# Mutating a minibinder against an SRPBCC family protein

The target is an SRPBCC family protein from a Chloroflexota bacterium.

Target sequence: MHIVHVATVTDTFRSAPDRIYRVLKGVAEGHGGELEWAEVIDRTGDRLLCDFWTEIQLARGHSFRFRTRETVELDPPFQLHYRHRSGPSRGLAETISIGAASSGLARVTYRAFYASPRRPFSLLFAFFAKPVAHLFMRAHYRELRRSVERSR

Starting binder sequence: MKLFILIFILTFDFIDKTEANGDTEEEMKKRAKEYVDQFKKLAAIVAPDDEDLQKKSVSGFESGLSFVIAN

This is the structural model for those sequences.
């Protein structure tokens, strides 16, 4: 089993850290938005088994939607941990960490690690996935910003 | 943050399709170009205002498929 760092993506938000945590926790608990939402399958304390749905709107009314099954470990007050249980992303682990930045600002850091029984696939994701992670996190951070900066 | 999972889905779909069709190396390269062209459209939807990030992401995906073909 080979574990490789895939990406780290950080952004700053005009929000208190605890508000960001509550929004992200809410998504995992079934209170998500248009881009990403979840269905809770099972829960034991701060550990959730979730189906996450992601939907991207394409041109001319077409959309693409997919599901990922993940365990979510709630690590209050400022961290969430996700582990992919099945499908093509099995072996992906993600962490979101939230910290205070300057006055009135919070820093959100996304980290992704990939574990594969075959080393070439781990190296593949390490080499080409970093800019792709930045690309896709741009959309997720846009939705998060919409949620935390408008709904004070 | 699950939109990133698309790269896993697309890459493994490419592998499955090349194996199911018995693609030659030349056919794999042609198929990879089709996947890269579709990924370009996706990148433009996701970050329409950042052409540099679009290009870097497309280059990364293309390099990943080239690696798969070579192995």
């Amino acid at each position: 089993m080979h574990i490789v760092h895939v990406a780290t993506v950080t952004d700053t938000f005009r929000s208190a850290p605890d508000r960001i945590y509550r929004v992200l926790k809410g998504v995992a608990e079934g209170h998500g938005g248009e881009l990403e939402w979840a269905e809770v399958i099972d829960r034991t304390g701060d550990r959730l088994l979730c189906d996450f749905w992601t939907e991207i709107q394409l041109a001319r009314g077409h959309s693409f939607r997919f599901r990922t099954r993940e365990t979510v470990e709630l690590d209050p007050p400022f961290q969430l941990h996700y582990r992919h249980r099945s499908g093509p992303s099995r072996g992906l682990a993600e962490t979101i960490s939230i910290g205070a930045a300057s006055s009135g600002l919070a820093r959100v850091t996304y980290r992704a690690f990939y574990a594969s029984p075959r080393r070439p696939f781990s190296l593949l994701f390490a080499f080409f996935a970093k800019p792709v992670a930045h690309l896709f996190m741009r959309a997720h951070y846009r939705e998060l910003r919409r949620s935390v900066e408008r709904s004070r | 943050m699950k939109l990133f999972i698309l790269i896993f889905i697309l890459t493994f779909d490419f592998i499955d399709k090349t194996e199911a069709n018995g693609d030659t190396e030349e056919e794999m390269k042609k198929r990879a170009k089709e996947y890269v062209d579709q990924f370009k459209k996706l990148a433009a939807i996701v970050a329409p205002d950042d052409e540099d990030l679009q290009k870097k992401s497309v280059s990364g995906f293309e390099s990943g498929l080239s690696f798969v073909i070579a192995n």

Every structure and binding outcome here is a computational prediction, not a measurement.

## Mutant 1: Gly64 to Asn

Gly64, in the binder's third helix, only grazes target Leu124 and Phe128. Asn here is predicted to diminish binding sharply, so the starting design remains the running best. The new side chain reaches target Phe125 and Phe128, but those rings may be poor company for a polar amide.

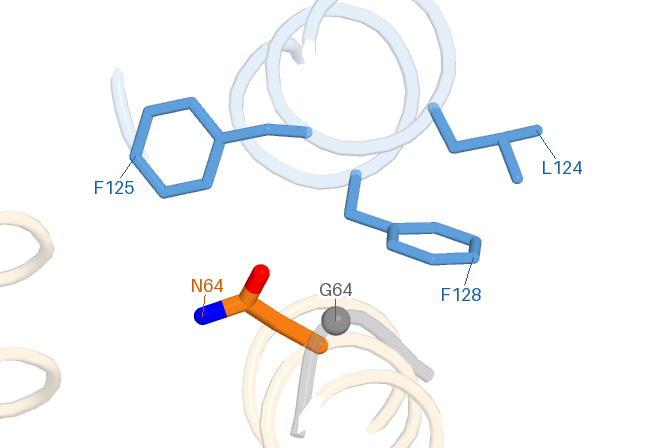
Gly64 to Asn beside target Leu124, Phe125 and Phe128, with the old side chain in gray, the new one in orange and target residues in blue. Dashes in these pictures mark polar contacts in a single prediction; the text follows the consensus of the predictions, so the two can differ.

## Mutant 2: Gly60 to Ser

One turn earlier, binder Gly60 makes faint contact with target Phe128. This mutant ranks better and becomes the running best. Ser60 hydrogen bonds to the backbone of target Phe128 and rests against Pro131. It probably suits the spot because it is small and its hydroxyl finds a partner.

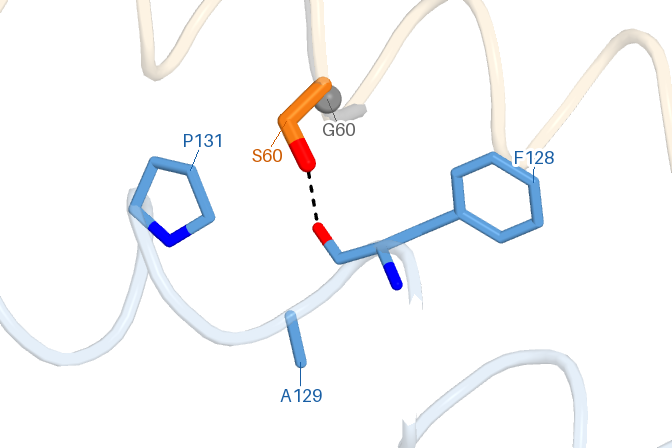
Gly60 to Ser, with target Phe128, Ala129 and Pro131.

## Mutant 3: Lys2 to Arg, Ile15 to Phe, Leu53 to Tyr

Binder Lys2 forms salt bridges with target Glu70 and Glu94. Ile15 touches target Phe121, and Leu53 lies against target His134 and Leu135. The triple mutant scores far below the running best and is dropped. The prediction yields no reliable placement for the binder. All three replacements are bulkier, so crowding is possible, but none can be singled out.

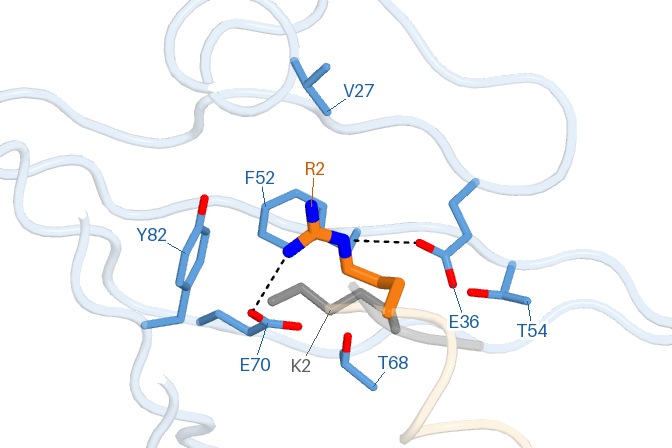
Lys2 to Arg, with nearby target residues including Glu36, Phe52 and Glu70.

## Mutant 4: Lys2 to Gln, Leu3 to Ala, Phe67 to Tyr

Besides Lys2 and its salt bridges, this changes binder Leu3, which sits among target Thr54, Ile56, Phe136 and His140, and Phe67, which meets target Pro120, Leu124 and Phe128. Computed binding goes down, and the mutations are discarded.

Gln2 trades the salt bridges for hydrogen bonds, including ones to target Thr54 and Thr68. Ala3 shifts to target Tyr110 and Met137, and Tyr67 retains only target Leu124. Lost charge pairing and lost hydrophobic contact could each contribute.

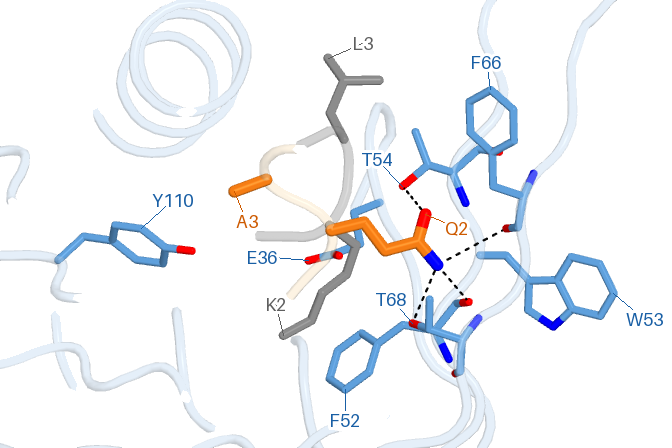
Lys2 to Gln and Leu3 to Ala, with target residues including Phe52, Thr54, Thr68 and Tyr110.

## Mutant 5: Thr11 to Val, Phe12 to Asn, Ala43 to Phe

In the binder's first helix, Thr11 brushes target Leu124 and Phe12 contacts target Pro88, Phe121 and Phe125. Ala43, in the second helix, faces target Leu135. The combination ranks far worse and is set aside. With no dependable model of the complex, contacts cannot explain this, though losing a ring at 12 or forcing one in at 43 might matter.

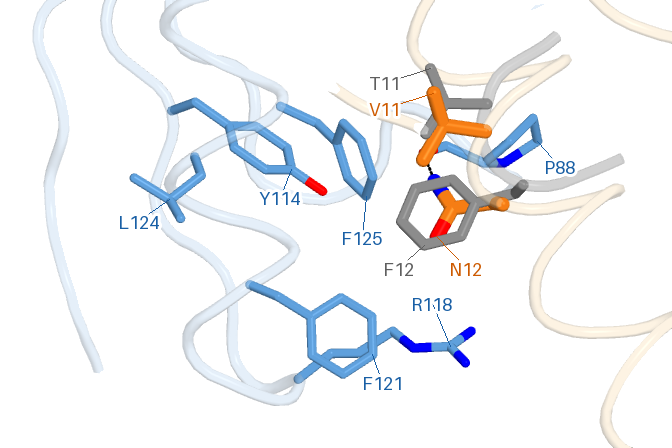
Thr11 to Val and Phe12 to Asn, with target residues including Pro88, Phe121, Leu124 and Phe125.

## Mutant 6: Gly64 to Asn

This mutation returns, now with Ser60 in the binder and Gly64 still skimming target Leu124 and Phe128. Computed binding falls steeply, so Gly64 stays. Asn64 contacts only target Phe128, again with no hydrogen bond to the target that might repay shielding its amide from water.

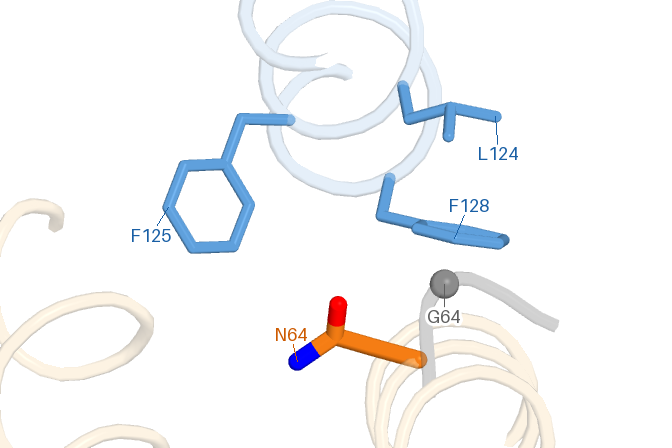
Gly64 to Asn, with target Leu124, Phe125 and Phe128.

## Mutant 7: Ile5 to Leu, Leu42 to Ile, Ala47 to Asn

Binder Ile5 lies against target Phe66, Thr68, His84 and Ser89, and Leu42 against target Phe136. Ala47, in a binder loop, lightly touches target Leu135 and Arg138. Together the mutations are predicted to diminish binding greatly, and none is kept.

Leu5 and Ile42 hold the same partners, while Asn47 adds hydrogen bonds to target Arg142 and the Leu135 backbone. A few hydrophobic contacts slip elsewhere, but nothing clearly accounts for so large a drop.

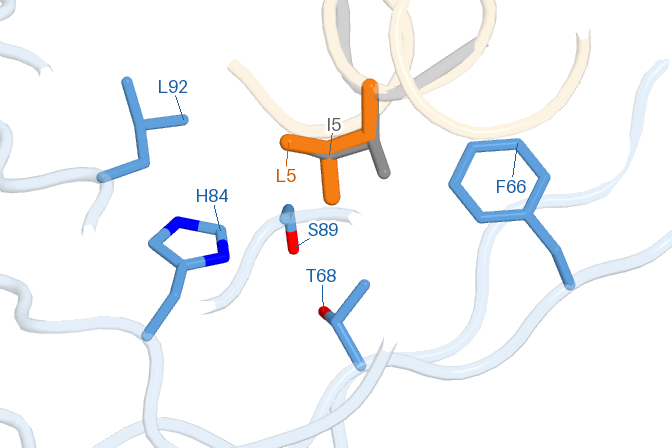
Ile5 to Leu, with target Phe66, Thr68, His84, Ser89 and Leu92.

## Mutant 8: Met1 to Asn

The binder's first residue nestles among target Ile96, Tyr110, Met137, His140 and Tyr141. With Asn there, it scores below the running best, and Met1 is retained. Asn1 hydrogen bonds to target His140 and the Ala133 backbone but loses Ile96 and Tyr141. A long, flexible, nonpolar side chain likely fills this pocket better.

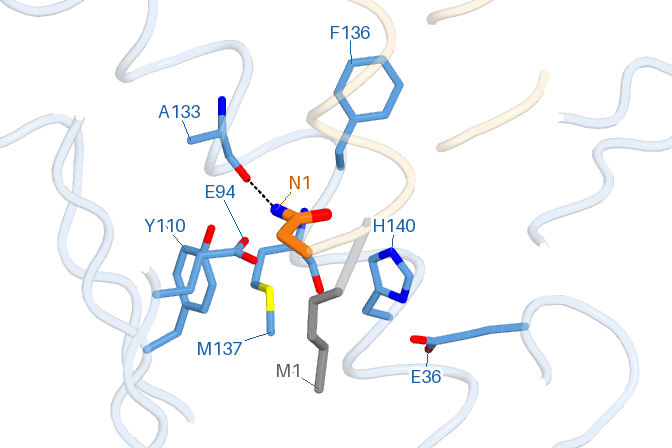
Met1 to Asn, with target residues including Tyr110, Ala133, Met137 and His140.

## Mutant 9: Ser57 to Val

Ser57, in the binder's third helix, hydrogen bonds to the backbone of target Pro131 and touches Val132 and Leu135. The Val mutant ranks far worse and goes no further. Val57 contacts all three target residues without the hydrogen bond. Its branched shape may be too bulky where the two helices come close.

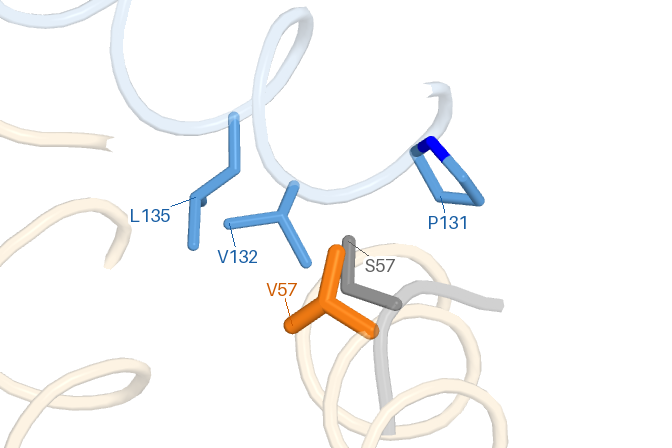
Ser57 to Val, with target Pro131, Val132 and Leu135.

## Mutant 10: Met1 to His

Binder Met1 is changed again, in its pocket between target Ile96, Tyr110, Met137, His140 and Tyr141. Computed binding goes down, leaving the running best unchanged. His1 moves out to target Glu36, Glu70 and Tyr82, and binder Lys2 loses its salt bridge to target Glu94. As with Asn, a polar residue seems a poor substitute here.

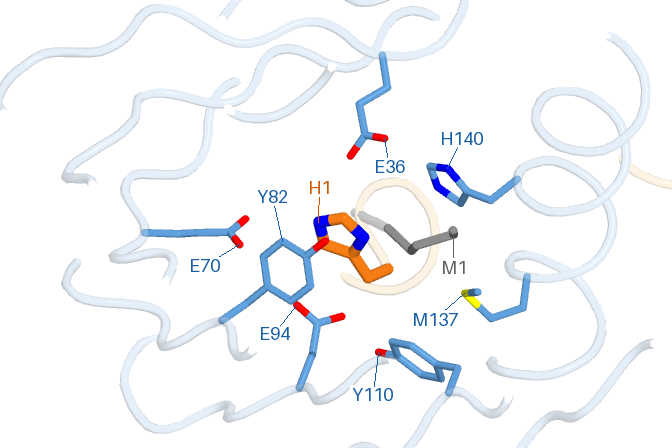
Met1 to His, with target residues including Glu36, Glu70, Tyr82 and Met137.

## Mutant 11: Ser57 to Ala, Ser60 to Gly, Gly64 to Leu

Binder Ser57 and Ser60 hydrogen bond to the target backbone at Pro131 and Phe128, respectively, while Gly64 just reaches target Leu124 and Phe128. This mutant scores about level with the running best and is not adopted.

Both hydrogen bonds vanish. Ala57 still touches target Val132 and Leu135, and Leu64 settles against target Phe125 and Phe128. Since Ser60 was favored alone, a smaller residue at 57 or a hydrophobic one at 64 may be offsetting its loss.

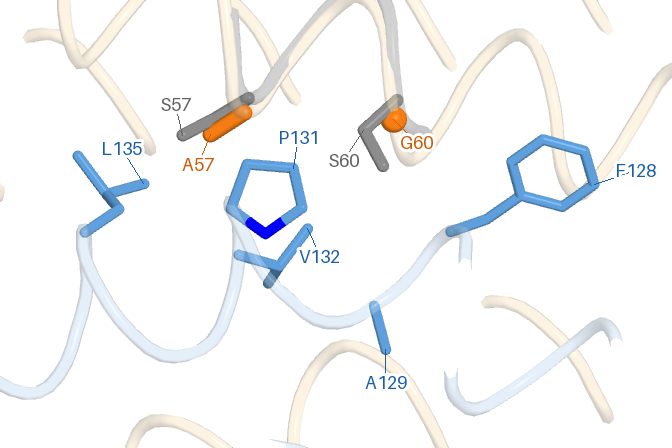
Ser57 to Ala and Ser60 to Gly, with target Phe128, Ala129, Pro131, Val132 and Leu135.

## Mutant 12: Leu3 to Lys

Binder Leu3 contacts target Thr54, Ile56, Phe136 and His140, and its backbone hydrogen bonds to that histidine. Lys is predicted to diminish binding severely, so Leu3 stays. Lys3 still lies along target Thr54, Ile56 and Phe136, but the backbone bonds from binder positions 2 and 3 to target His140 are gone. An unpaired charge in this mostly nonpolar site probably unsettles the N-terminus.

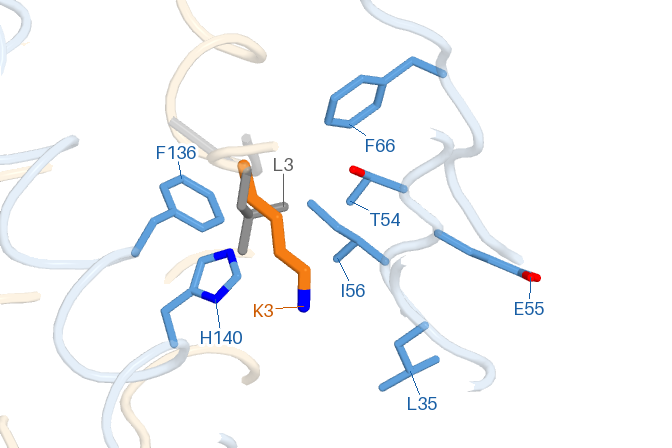
Leu3 to Lys, with target residues including Thr54, Ile56, Phe136 and His140.

## Mutant 13: Phe4 to Trp, Ile5 to Val, Phe39 to Leu

Binder Phe4 is surrounded by target Val6, Ala129, Val132, Ala133 and Phe136. Ile5 touches target Phe66, Thr68, His84 and Ser89, and Phe39 covers target Val132, Leu135 and Phe136. Computed binding hardly moves, and the running best stands.

Trp4 extends to target Leu92, Ala112 and Met137 and hydrogen bonds to Tyr110. Val5 keeps only target Phe66, and Leu39 only target Phe136. Gains and losses may cancel, though these mutations are never separated.

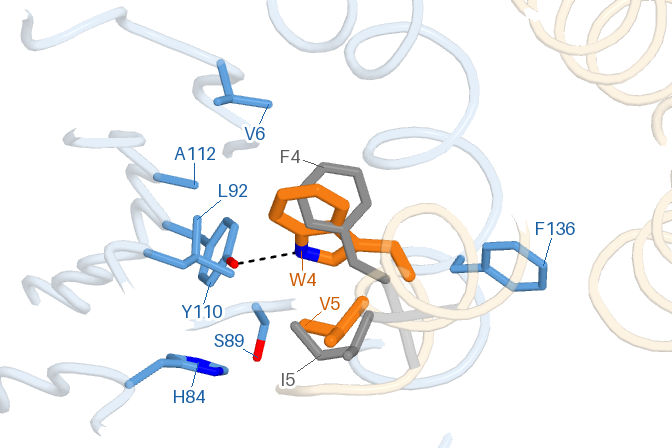
Phe4 to Trp and Ile5 to Val, with target residues including Val6, His84, Leu92, Tyr110 and Phe136.

## Mutant 14: Ser57 to Gly

This removes the binder side chain that hydrogen bonds to target Pro131 and touches Val132 and Leu135. The mutation is predicted to boost binding, giving a new running best. Gly57 makes only light contact with those residues, while binder Leu53 now reaches target Arg138. Taken with the Val and Ala mutants, this suggests that small size matters more here than the hydrogen bond.

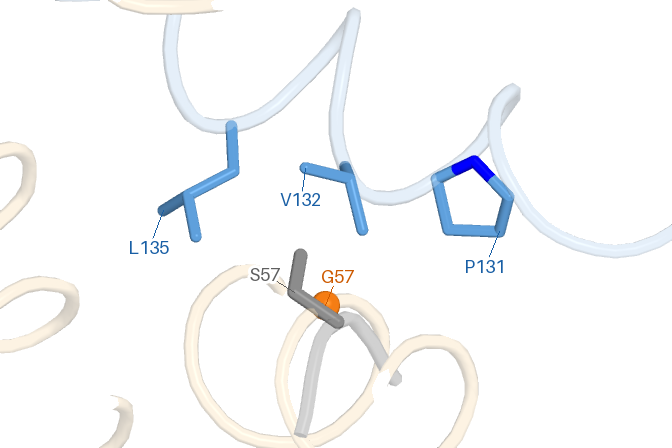
Ser57 to Gly, with target Pro131, Val132 and Leu135.

## Mutant 15: Ala47 to Gly

Binder Ala47 sits in a loop, at the edge of target Leu135 and Arg138. The Gly version ranks worse and is rejected. Gly47 grazes target Leu135 and Arg142, and binder Phe39 and Ala43 both lose touch with that leucine. A more flexible loop may hold the second helix less firmly in place.

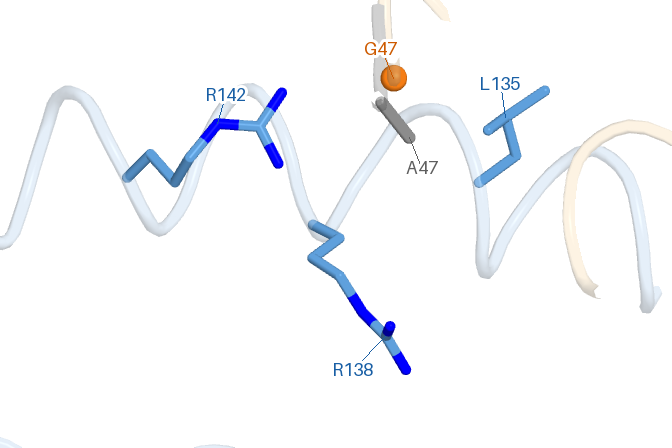
Ala47 to Gly, with target Leu135, Arg138 and Arg142.

## Mutant 16: Gly64 to Asn

The binder now carries Gly57 and Ser60, and Gly64 remains in slight contact with target Leu124 and Phe128. Asn scores below the running best and is not taken up. It touches target Phe128, while binder Phe12 loses target Phe125 and binder Val68 loses target Leu124. The amide may disturb nearby hydrophobic packing, at a cost that depends on the rest of the binder.

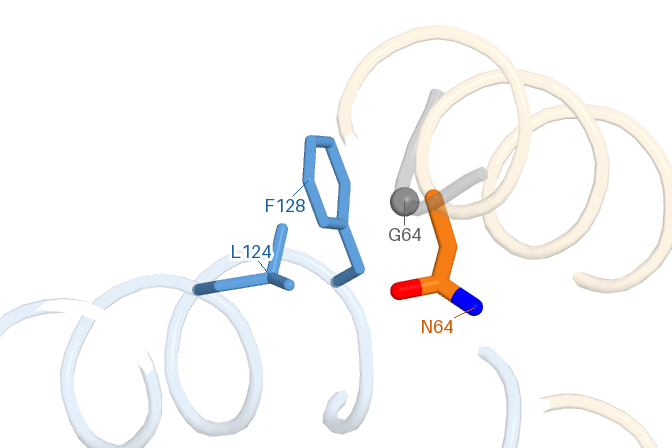
Gly64 to Asn, with target Leu124 and Phe128.

## Mutant 17: Lys41 to Glu

Lys41, in the binder's second helix, has no lasting contact with the target. Computed binding is essentially unchanged, so the running best keeps Lys. Glu41 touches target Leu58 and hydrogen bonds to the Ala59 backbone. These contacts may be too exposed to water to add much.

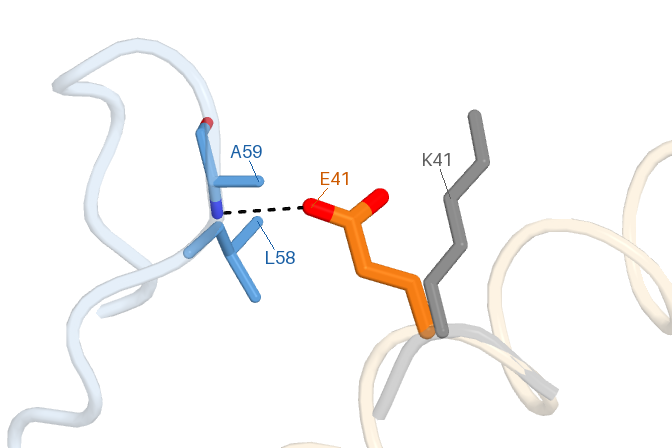
Lys41 to Glu, with target Leu58 and Ala59.

## Mutant 18: Phe8 to Trp, Lys41 to Glu, Gly64 to Asn

Binder Phe8 starts out among target Pro88, Ser89, Leu92, Tyr114 and Phe125. Lys41 has no regular partner, and Gly64 skims target Leu124 and Phe128. Computed binding goes up, and all three mutations enter the running best.

Trp8 keeps target Ser89, Tyr114 and Phe125, giving up Pro88 and Leu92 and reaching Ala129. Glu41 and Asn64 make the same contacts as in their latest single mutants. Alone, Glu41 is neutral and Asn64 unfavorable, so a better fit from the larger ring is plausible. Trp8 is never tested alone, however, and the gain may depend on the combination.

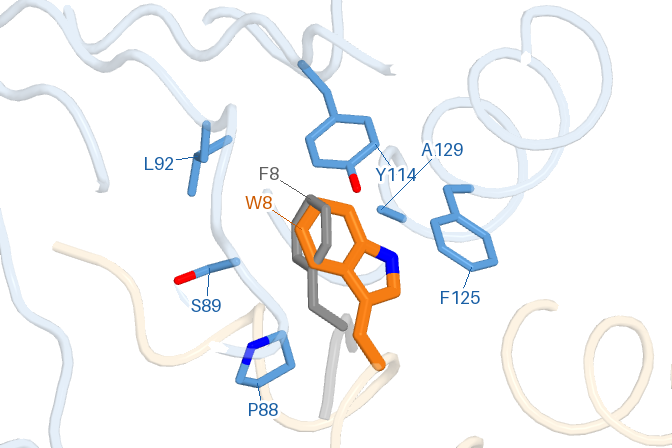
Phe8 to Trp, with target Pro88, Ser89, Leu92, Tyr114, Phe125 and Ala129.

## The final design

Mutant 18 is the overall best, carrying Phe8 to Trp, Lys41 to Glu, Ser57 to Gly, Gly60 to Ser and Gly64 to Asn. It ranks far better than the starting design, and its interface is predicted with confidence.

Final binder sequence: MKLFILIWILTFDFIDKTEANGDTEEEMKKRAKEYVDQFKELAAIVAPDDEDLQKKGVSSFESNLSFVIAN

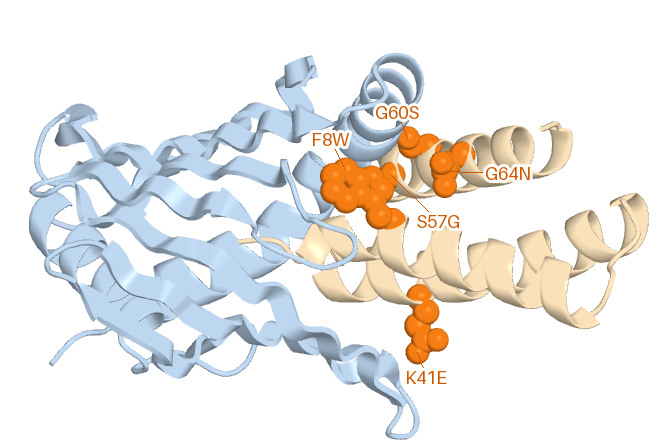
The final complex, with the target in pale blue, the binder in pale orange and side chains that differ from the start as orange spheres.

## What this target wants from a binder

The predictions favor a hydrophobic N-terminus and first helix lodged between the target's strands and its long helix. Binder Met1 fills the pocket at target Ile96, Tyr110 and Met137, Leu3 lies against target Ile56 and Phe136, and aromatics at 4, 8 and 12 meet the target surface around Phe136, Tyr114 and Phe125. In the second helix, binder Phe39, Leu42 and Val46 add nonpolar cover around target Phe136. Charged residues have partners at binder Lys2, beside target Glu36 and Glu70, and at binder Asp49 and Asp50, beside target Arg138.

Along target Phe128 to Leu135, the predictions favor small residues in the binder's third helix: Gly at 57, and Ser at 60 for its hydrogen bond to the target backbone. They disfavor polar replacements for Met1, Lys at 3, Val at 57 and Gly at 47. Asn64 scores below Gly whenever it is introduced alone, so its place in the final design is no reason to copy it by itself.